Researcher: The target is a bacterial sulfurtransferase of the TusA family.

Target sequence: MVSIDLTAIRCPLALVKVKLALKQLEDGEVLCVSLSDIGSRQDVPRFLKKVGYRYSEVSNDENMLTIKISNLR

Starting minibinder: GEEEAIRKIRKILEFLRKFVKRENVSEEEIYSGIRLNIQIIFLVDENGPSEEMKEVAKEVYESQKRFHRFLLRKSPKIAEIFLILIQ

Computed backbone of the complex, before any changes:
């Protein structure tokens, strides 16, 4: 599992880092991402849906969203 | 539905056309403009293919080219970020 903390990163830069990290995932690997910026918390899930990545919420509160993204479509 | 999405897209495209002609824009305004380009991409994807949406997608592509040229004038680094986001 690869983990990245993007809670200090604003949109759209957080989405850039997610896209680049996903390109480097091996088949079956999981990317765990933490996001705080409201725009990023909206845009990252919409991007994942668009390209067909599966993901789940690990935690979700007013300050942070943490999701696990699998490299399976 | 699709009709409302197309209205939103065209409204954003009109805003972006004026935006790229501005001489003085802050970095925050530039990132907001980039995010509007991303919102258009989501709207096109979420409303499926149709003949009208195919024409709208052509307008989006031309707008993305204009916005990329604008970014190249401001910062080659930010222009690279934009290309990563729209692909």
């Amino acid at each position: 599992m690869v983990s990245i903390d993007l809670t200090a990163i604003r949109c759209p830069l957080a989405l850039v880092k997610v896209k680049l990290a996903l390109k480097q995932l091996e088949d079956g690997e999981v990317l765990c991402v933490s996001l705080s910026d409201i725009g990023s918390r909206q845009d990252v899930p919409r991007f994942l849906k668009k390209v067909g990545y599966r993901y789940s919420e690990v935690s979700n509160d007013e300050n942070m969203l943490t999701i696990k993204i699998s490299n399976l479509r | 539905g699709e009709e409302e999405a197309i209205r939103k897209i065209r409204k954003i495209l009109e805003f972006l056309r004026k935006f790229v002609k501005r001489e003085n824009v802050s970095e925050e305004e530039i990132y907001s403009g980039i995010r509007l380009n991303i919102q258009i991409i989501f709207l096109v994807d979420e409303n499926g293919p149709s003949e009208e949406m195919k024409e709208v997608a052509k307008e989006v592509y031309e707008s993305q080219k204009r916005f990329h040229r604008f970014l190249l004038r401001k910062s080659p680094k930010i222009a690279e970020i934009f290309l990563i986001l729209i692909q």

Modeller: Every structure and binding outcome discussed here comes from computational prediction, not measurement.

Researcher: In the first trial, does K11R+N37V+F42L compromise recognition of the target?

Modeller: Yes, predicted recognition is severely compromised. In the starting design, binder F42 lies against target D43, R46 and F47, while binder K11 and N37 make no steady contact. The variant cannot be placed reliably. Losing the aromatic ring is a plausible cause, but the three substitutions are not separated.

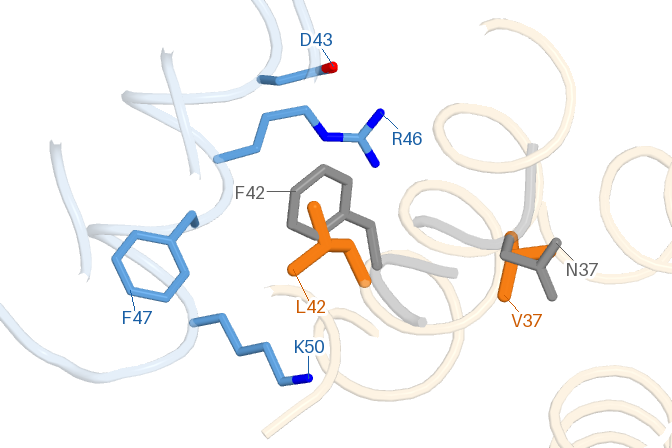
F42L and N37V with target D43, R46, F47 and K50, showing old side chains in gray, new ones in orange and target residues in blue. Each close-up shows one of several predicted models, with close polar atoms joined by dashes; the text follows the consensus of the predictions, so the two can differ.

Researcher: Does the E27D+F42I variant hold on to the target more tightly?

Modeller: Seemingly not; its predicted grip loosens sharply, and no dependable binding arrangement emerges. Binder E27 normally forms a salt bridge with target R10, which the shorter aspartate may struggle to reach. Isoleucine keeps position 42 hydrophobic but lacks a broad, flat ring. Either change could be responsible.

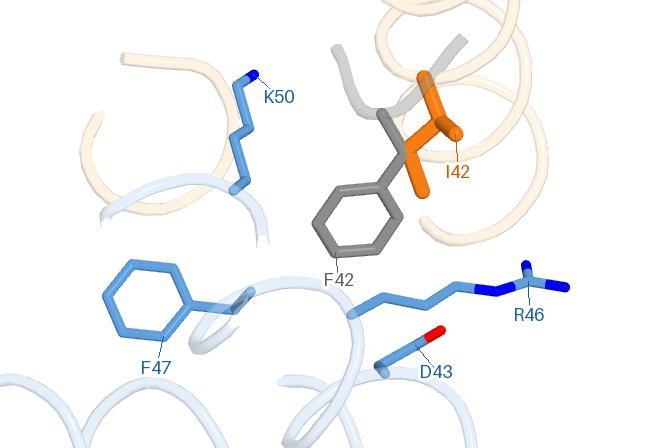
F42I beside target D43, R46, F47 and K50.

Researcher: Can you tell me whether Q39H+D45N+E46Q improves or worsens binding?

Modeller: It greatly worsens predicted binding, leaving the binder's position uncertain. Originally, binder Q39 hydrogen-bonds to target D43 and R46, binder D45 rests against target K50, and binder E46 pairs with target R46. Removing two negative charges beside this basic patch may hurt, as may disturbing the glutamine's bonds.

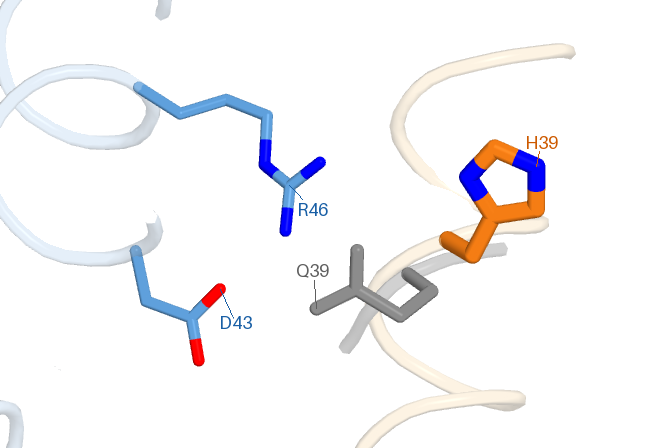
Q39H beside target D43 and R46.

Researcher: Does G1S+D45S weaken or strengthen the binder's grip?

Modeller: It strengthens the predicted grip, and this variant becomes the current lead. Binder position 1 has no steady contact either way, and S45 meets target K50 just as the aspartate does. A negative charge there appears unnecessary, though the contacts do not explain the gain.

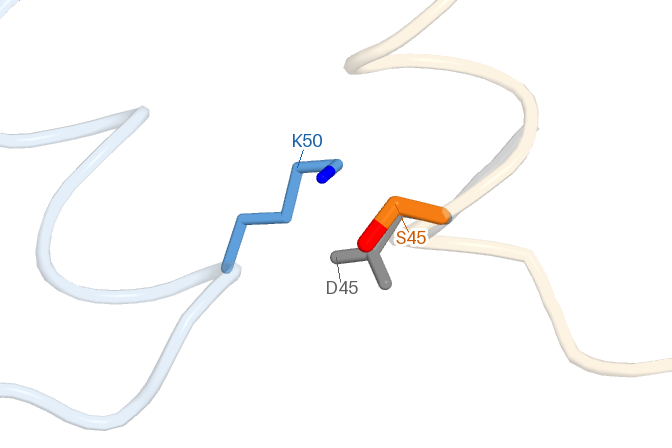
D45S beside target K50.

Researcher: On that new lead, does I30M+I34M+I81A compromise recognition?

Modeller: No, predicted recognition improves, so all three substitutions are carried forward. Binder M34 keeps the isoleucine's contact with target P12, and position 30 still has no steady partner. Binder I81 sits against target L13, whereas the small alanine only grazes L13 and V16. Elsewhere, binder R35 gains contact with target C11 and binder I38 leaves target L15. The helices may settle differently, but no single substitution can take the credit.

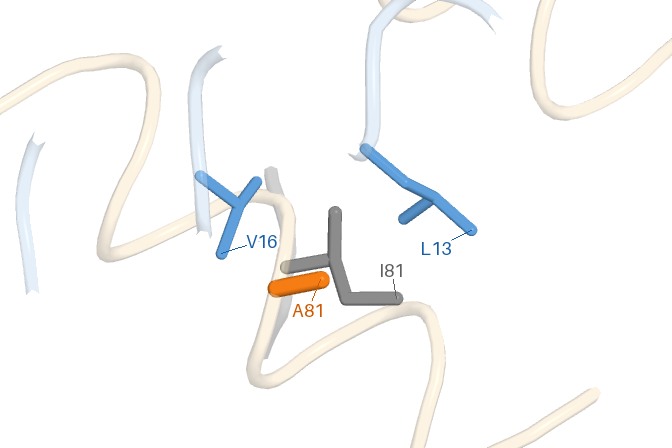
I81A beside target L13 and V16.

Researcher: Does the Y31L+F42Y+A81E+L85V variant hold on more tightly?

Modeller: Seemingly not; its modelled grip is far looser. Binder V85 keeps the backbone hydrogen bond to target K19 but loses leucine's hydrophobic contacts with target P12, L15 and V16. Binder Y42 bonds to the backbone of target F47 and leaves D43, while binder Q39 loses its hydrogen bonds. Binder L31 gives up target R10, and E81 brings a charge against target V16. Poorer cover of the hydrophobic patch is one likely cost.

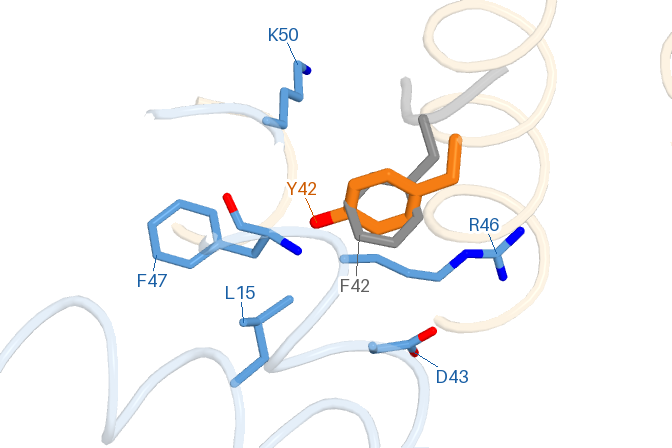
F42Y with target L15, D43, R46, F47 and K50.

Researcher: Does L85Q+I86Q improve or worsen binding?

Modeller: It worsens predicted binding considerably. Binder Q85 retains the backbone bond to target K19 but no longer nestles against P12, L15 and V16. Binder I84 and Q87 lose their backbone bonds to K19, although binder I38 regains target L15. Since binder I86 only brushes K19 to begin with, I suspect the loss of leucine matters more.

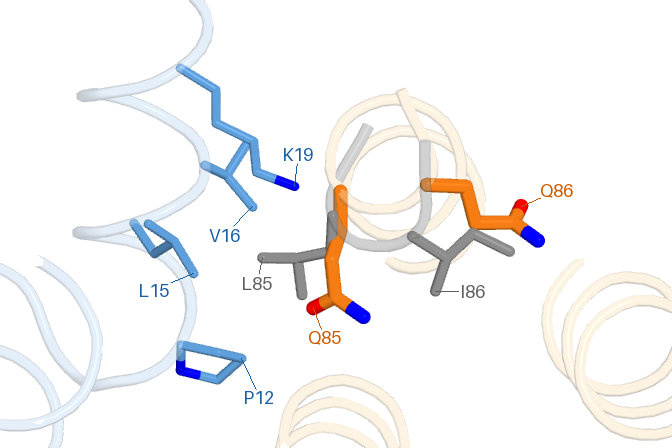
L85Q and I86Q with target P12, L15, V16 and K19.

Researcher: Does R35S+S45W+L85W weaken or strengthen the grip?

Modeller: It is predicted to weaken it greatly. Binder R35 makes a salt bridge with target D43 and a hydrogen bond to target Q42, and serine supplies neither. Both tryptophans reach target F47, but binder W85 abandons target P12 and V16, and binder I41 and F42 lose target K50. The added bulk apparently cannot make up for these losses.

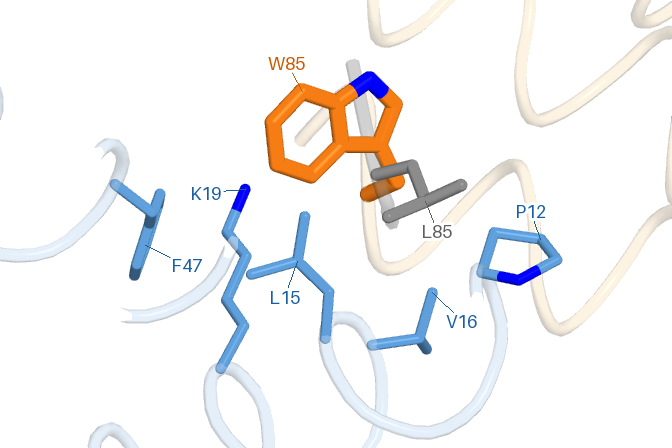
L85W with target P12, L15, V16, K19 and F47.

Researcher: Does Y31L+Q39Y compromise recognition?

Modeller: No, predicted recognition is essentially unaffected, and the current lead stays. Binder L31 keeps target P12 and L13 while losing R10. Binder Y39 leans on target R46 in place of glutamine's hydrogen bonds to D43 and R46, and binder R35 picks up target P12. Those hydrogen bonds seem replaceable, unless the two substitutions offset each other.

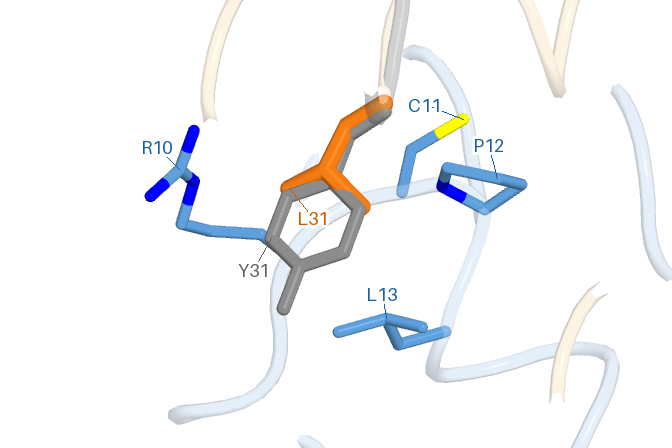
Y31L beside target R10, C11, P12 and L13.

Researcher: Does the Q39Y+F42W+L85E variant hold on more tightly?

Modeller: Seemingly not; its predicted grip is much weaker, with no trustworthy placement. Q39Y is tolerated in the previous trial, so suspicion falls on the others. Glutamate puts a charge where binder L85 meets the nonpolar target P12, L15 and V16, and tryptophan may fit poorly in the space binder F42 occupies.

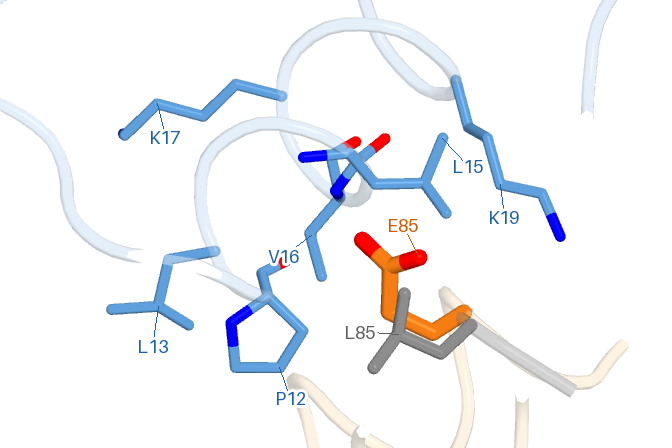
L85E, overlaid on the earlier design's pose, with nearby target residues including P12, L15, V16 and K19.

Researcher: Can you tell me whether E28Q+Y31H+I84T+L85K improves or worsens binding?

Modeller: It worsens computed binding by a wide margin, and the new contacts cannot be read reliably. In the current lead, binder I84 and L85 together cover target P12, L15, V16 and L20, a surface that threonine and lysine probably suit poorly. Binder Y31 contacts the target loop around R10 and binder E28 skims it, so those substitutions may also contribute.

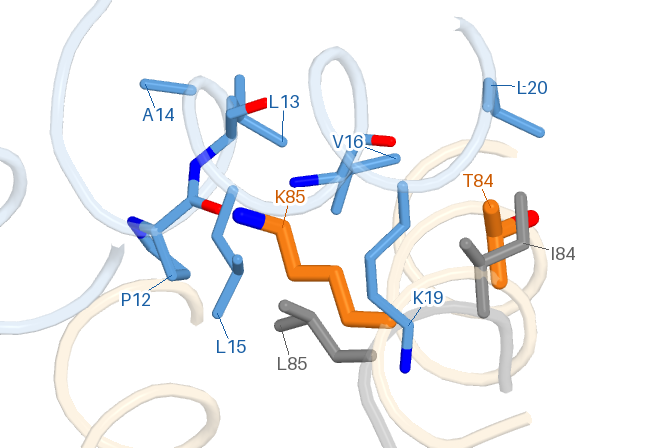
L85K and I84T, overlaid on the earlier design's pose, with target residues including P12, L15, V16, K19 and L20.

Researcher: Does Q39F+F42L+A81I weaken or strengthen the grip?

Modeller: It weakens the expected grip drastically, and no convincing complex forms in the model. A81I restores the starting residue, while Q39F removes the side chain that hydrogen-bonds to target D43 and R46. F42L again takes away the ring lying across target D43, R46, F47 and K50, making it a recurring suspect.

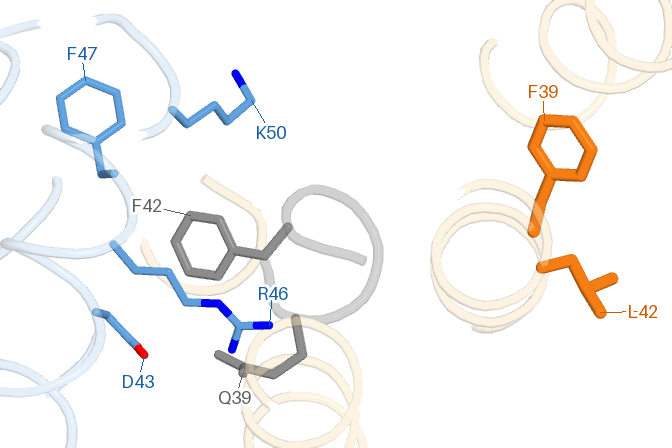
F42L and Q39F, overlaid on the earlier design's pose, with target D43, R46, F47 and K50.

Researcher: Does Y31L+F42L+K58R+A81E compromise recognition?

Modeller: Yes, predicted recognition is compromised, though less severely than in the previous trial. Binder L42 holds only target R46, losing D43, F47 and K50, which supports the idea that phenylalanine's shape matters. Binder E81 places a charge against the nonpolar target L13, another possible cost. Binder L31 again keeps target P12 and L13, and position 58 makes no steady contact.

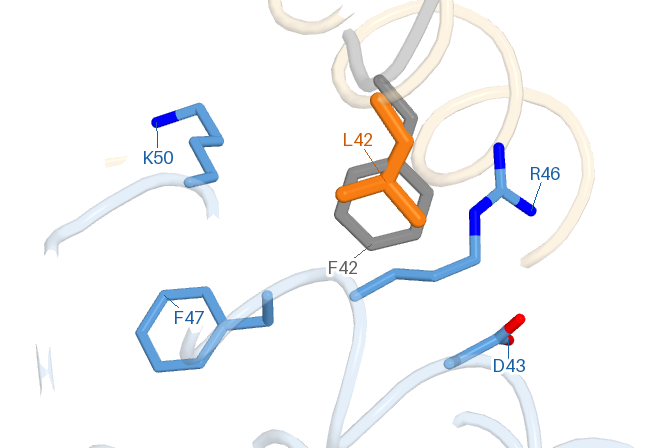
F42L beside target D43, R46, F47 and K50.

Researcher: Does the Y31W+I41L+E46L+L85F variant hold on more tightly?

Modeller: Seemingly not; its computed grip loosens greatly, and its placement is unresolved. E46L removes the binder's salt bridge to target R46, and I41L reshapes a side chain touching target K50. Larger rings at binder positions 31 and 85 might crowd the area around target P12, but these effects cannot be untangled.

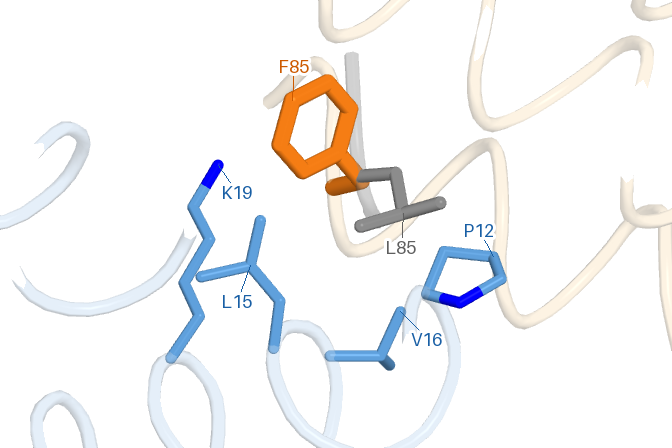
L85F beside target P12, L15, V16 and K19.

Researcher: Does Y31L+I78L+I86V+Q87N improve or worsen binding?

Modeller: It improves predicted binding, and this becomes the current lead. Binder L31 stays on target P12 and L13 without R10, and binder L78 now lightly touches L13. Binder R35 gains target P12, and binder A81 settles against target V16. Binder V86 and N87 only brush target K19, with the backbone bond from position 87 lost. A snugger hydrophobic fit may explain the gain, though no substitution is isolated.

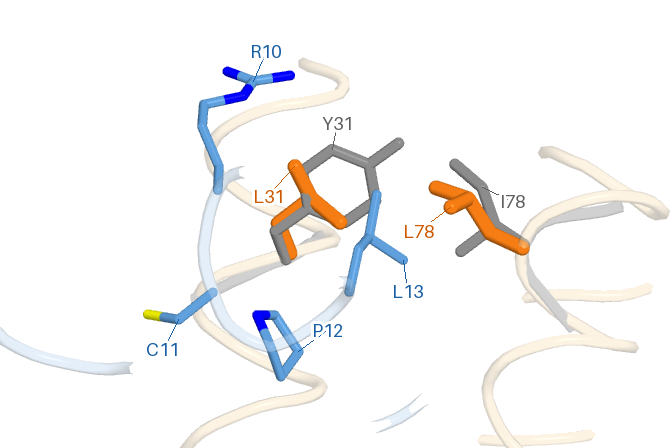
Y31L and I78L with target R10, C11, P12 and L13.

Researcher: Does K8R+N37V+Q64I weaken or strengthen the grip?

Modeller: Neither; the predicted grip is essentially unchanged, and the current lead stays. None of these binder positions contacts the target steadily, before or after. Binder I41 loses target K50 at no evident cost. The tolerance of N37V here also points toward F42L as the problem in the first trial.

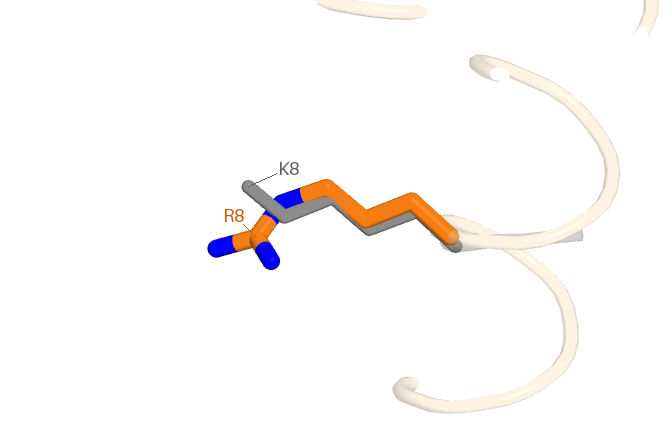
K8R, with no target residue close enough to be drawn.

Researcher: Which design comes out best overall?

Modeller: The one carrying G1S+I30M+Y31L+I34M+D45S+I78L+I81A+I86V+Q87N. It is predicted to bind far better than the starting design, with a confidently modelled interface.

Final sequence: SEEEAIRKIRKILEFLRKFVKRENVSEEEMLSGMRLNIQIIFLVSENGPSEEMKEVAKEVYESQKRFHRFLLRKSPKLAEAFLILVN

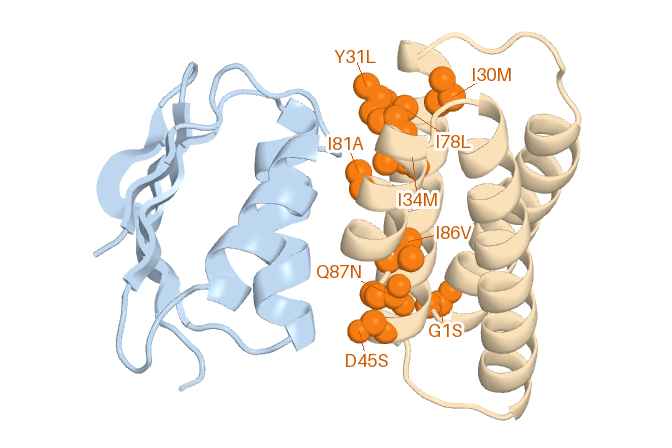
The final complex, with the target in pale blue, the binder in pale orange and side chains that differ from the start as orange spheres.

Researcher: What does this target want from a binder?

Modeller: The predictions favor two hydrophobic anchors. One is F42 on the binder's second helix, spanning target D43, R46, F47 and K50. The other is L85 on its fourth helix, against target P12, L15 and V16. Binder I84 extends that cover to target L20, and both I84 and L85 make backbone hydrogen bonds to target K19.

Around them, the favored design pairs binder E27 with target R10, binder R35 with target D43, and binder E46 with target R46. It has nonpolar L31 and M34 over target P12, and small residues at binder positions 45 and 81. Binder position 39 seems more flexible, accepting tyrosine alongside Y31L.

Avoid replacing either anchor. Every variant with leucine, isoleucine, tyrosine or tryptophan at binder position 42, or a smaller, aromatic, polar or charged residue at 85, is predicted to bind worse. Those substitutions always come with others, so the lesson is an inference, but both sites appear to need a particular shape as well as hydrophobicity.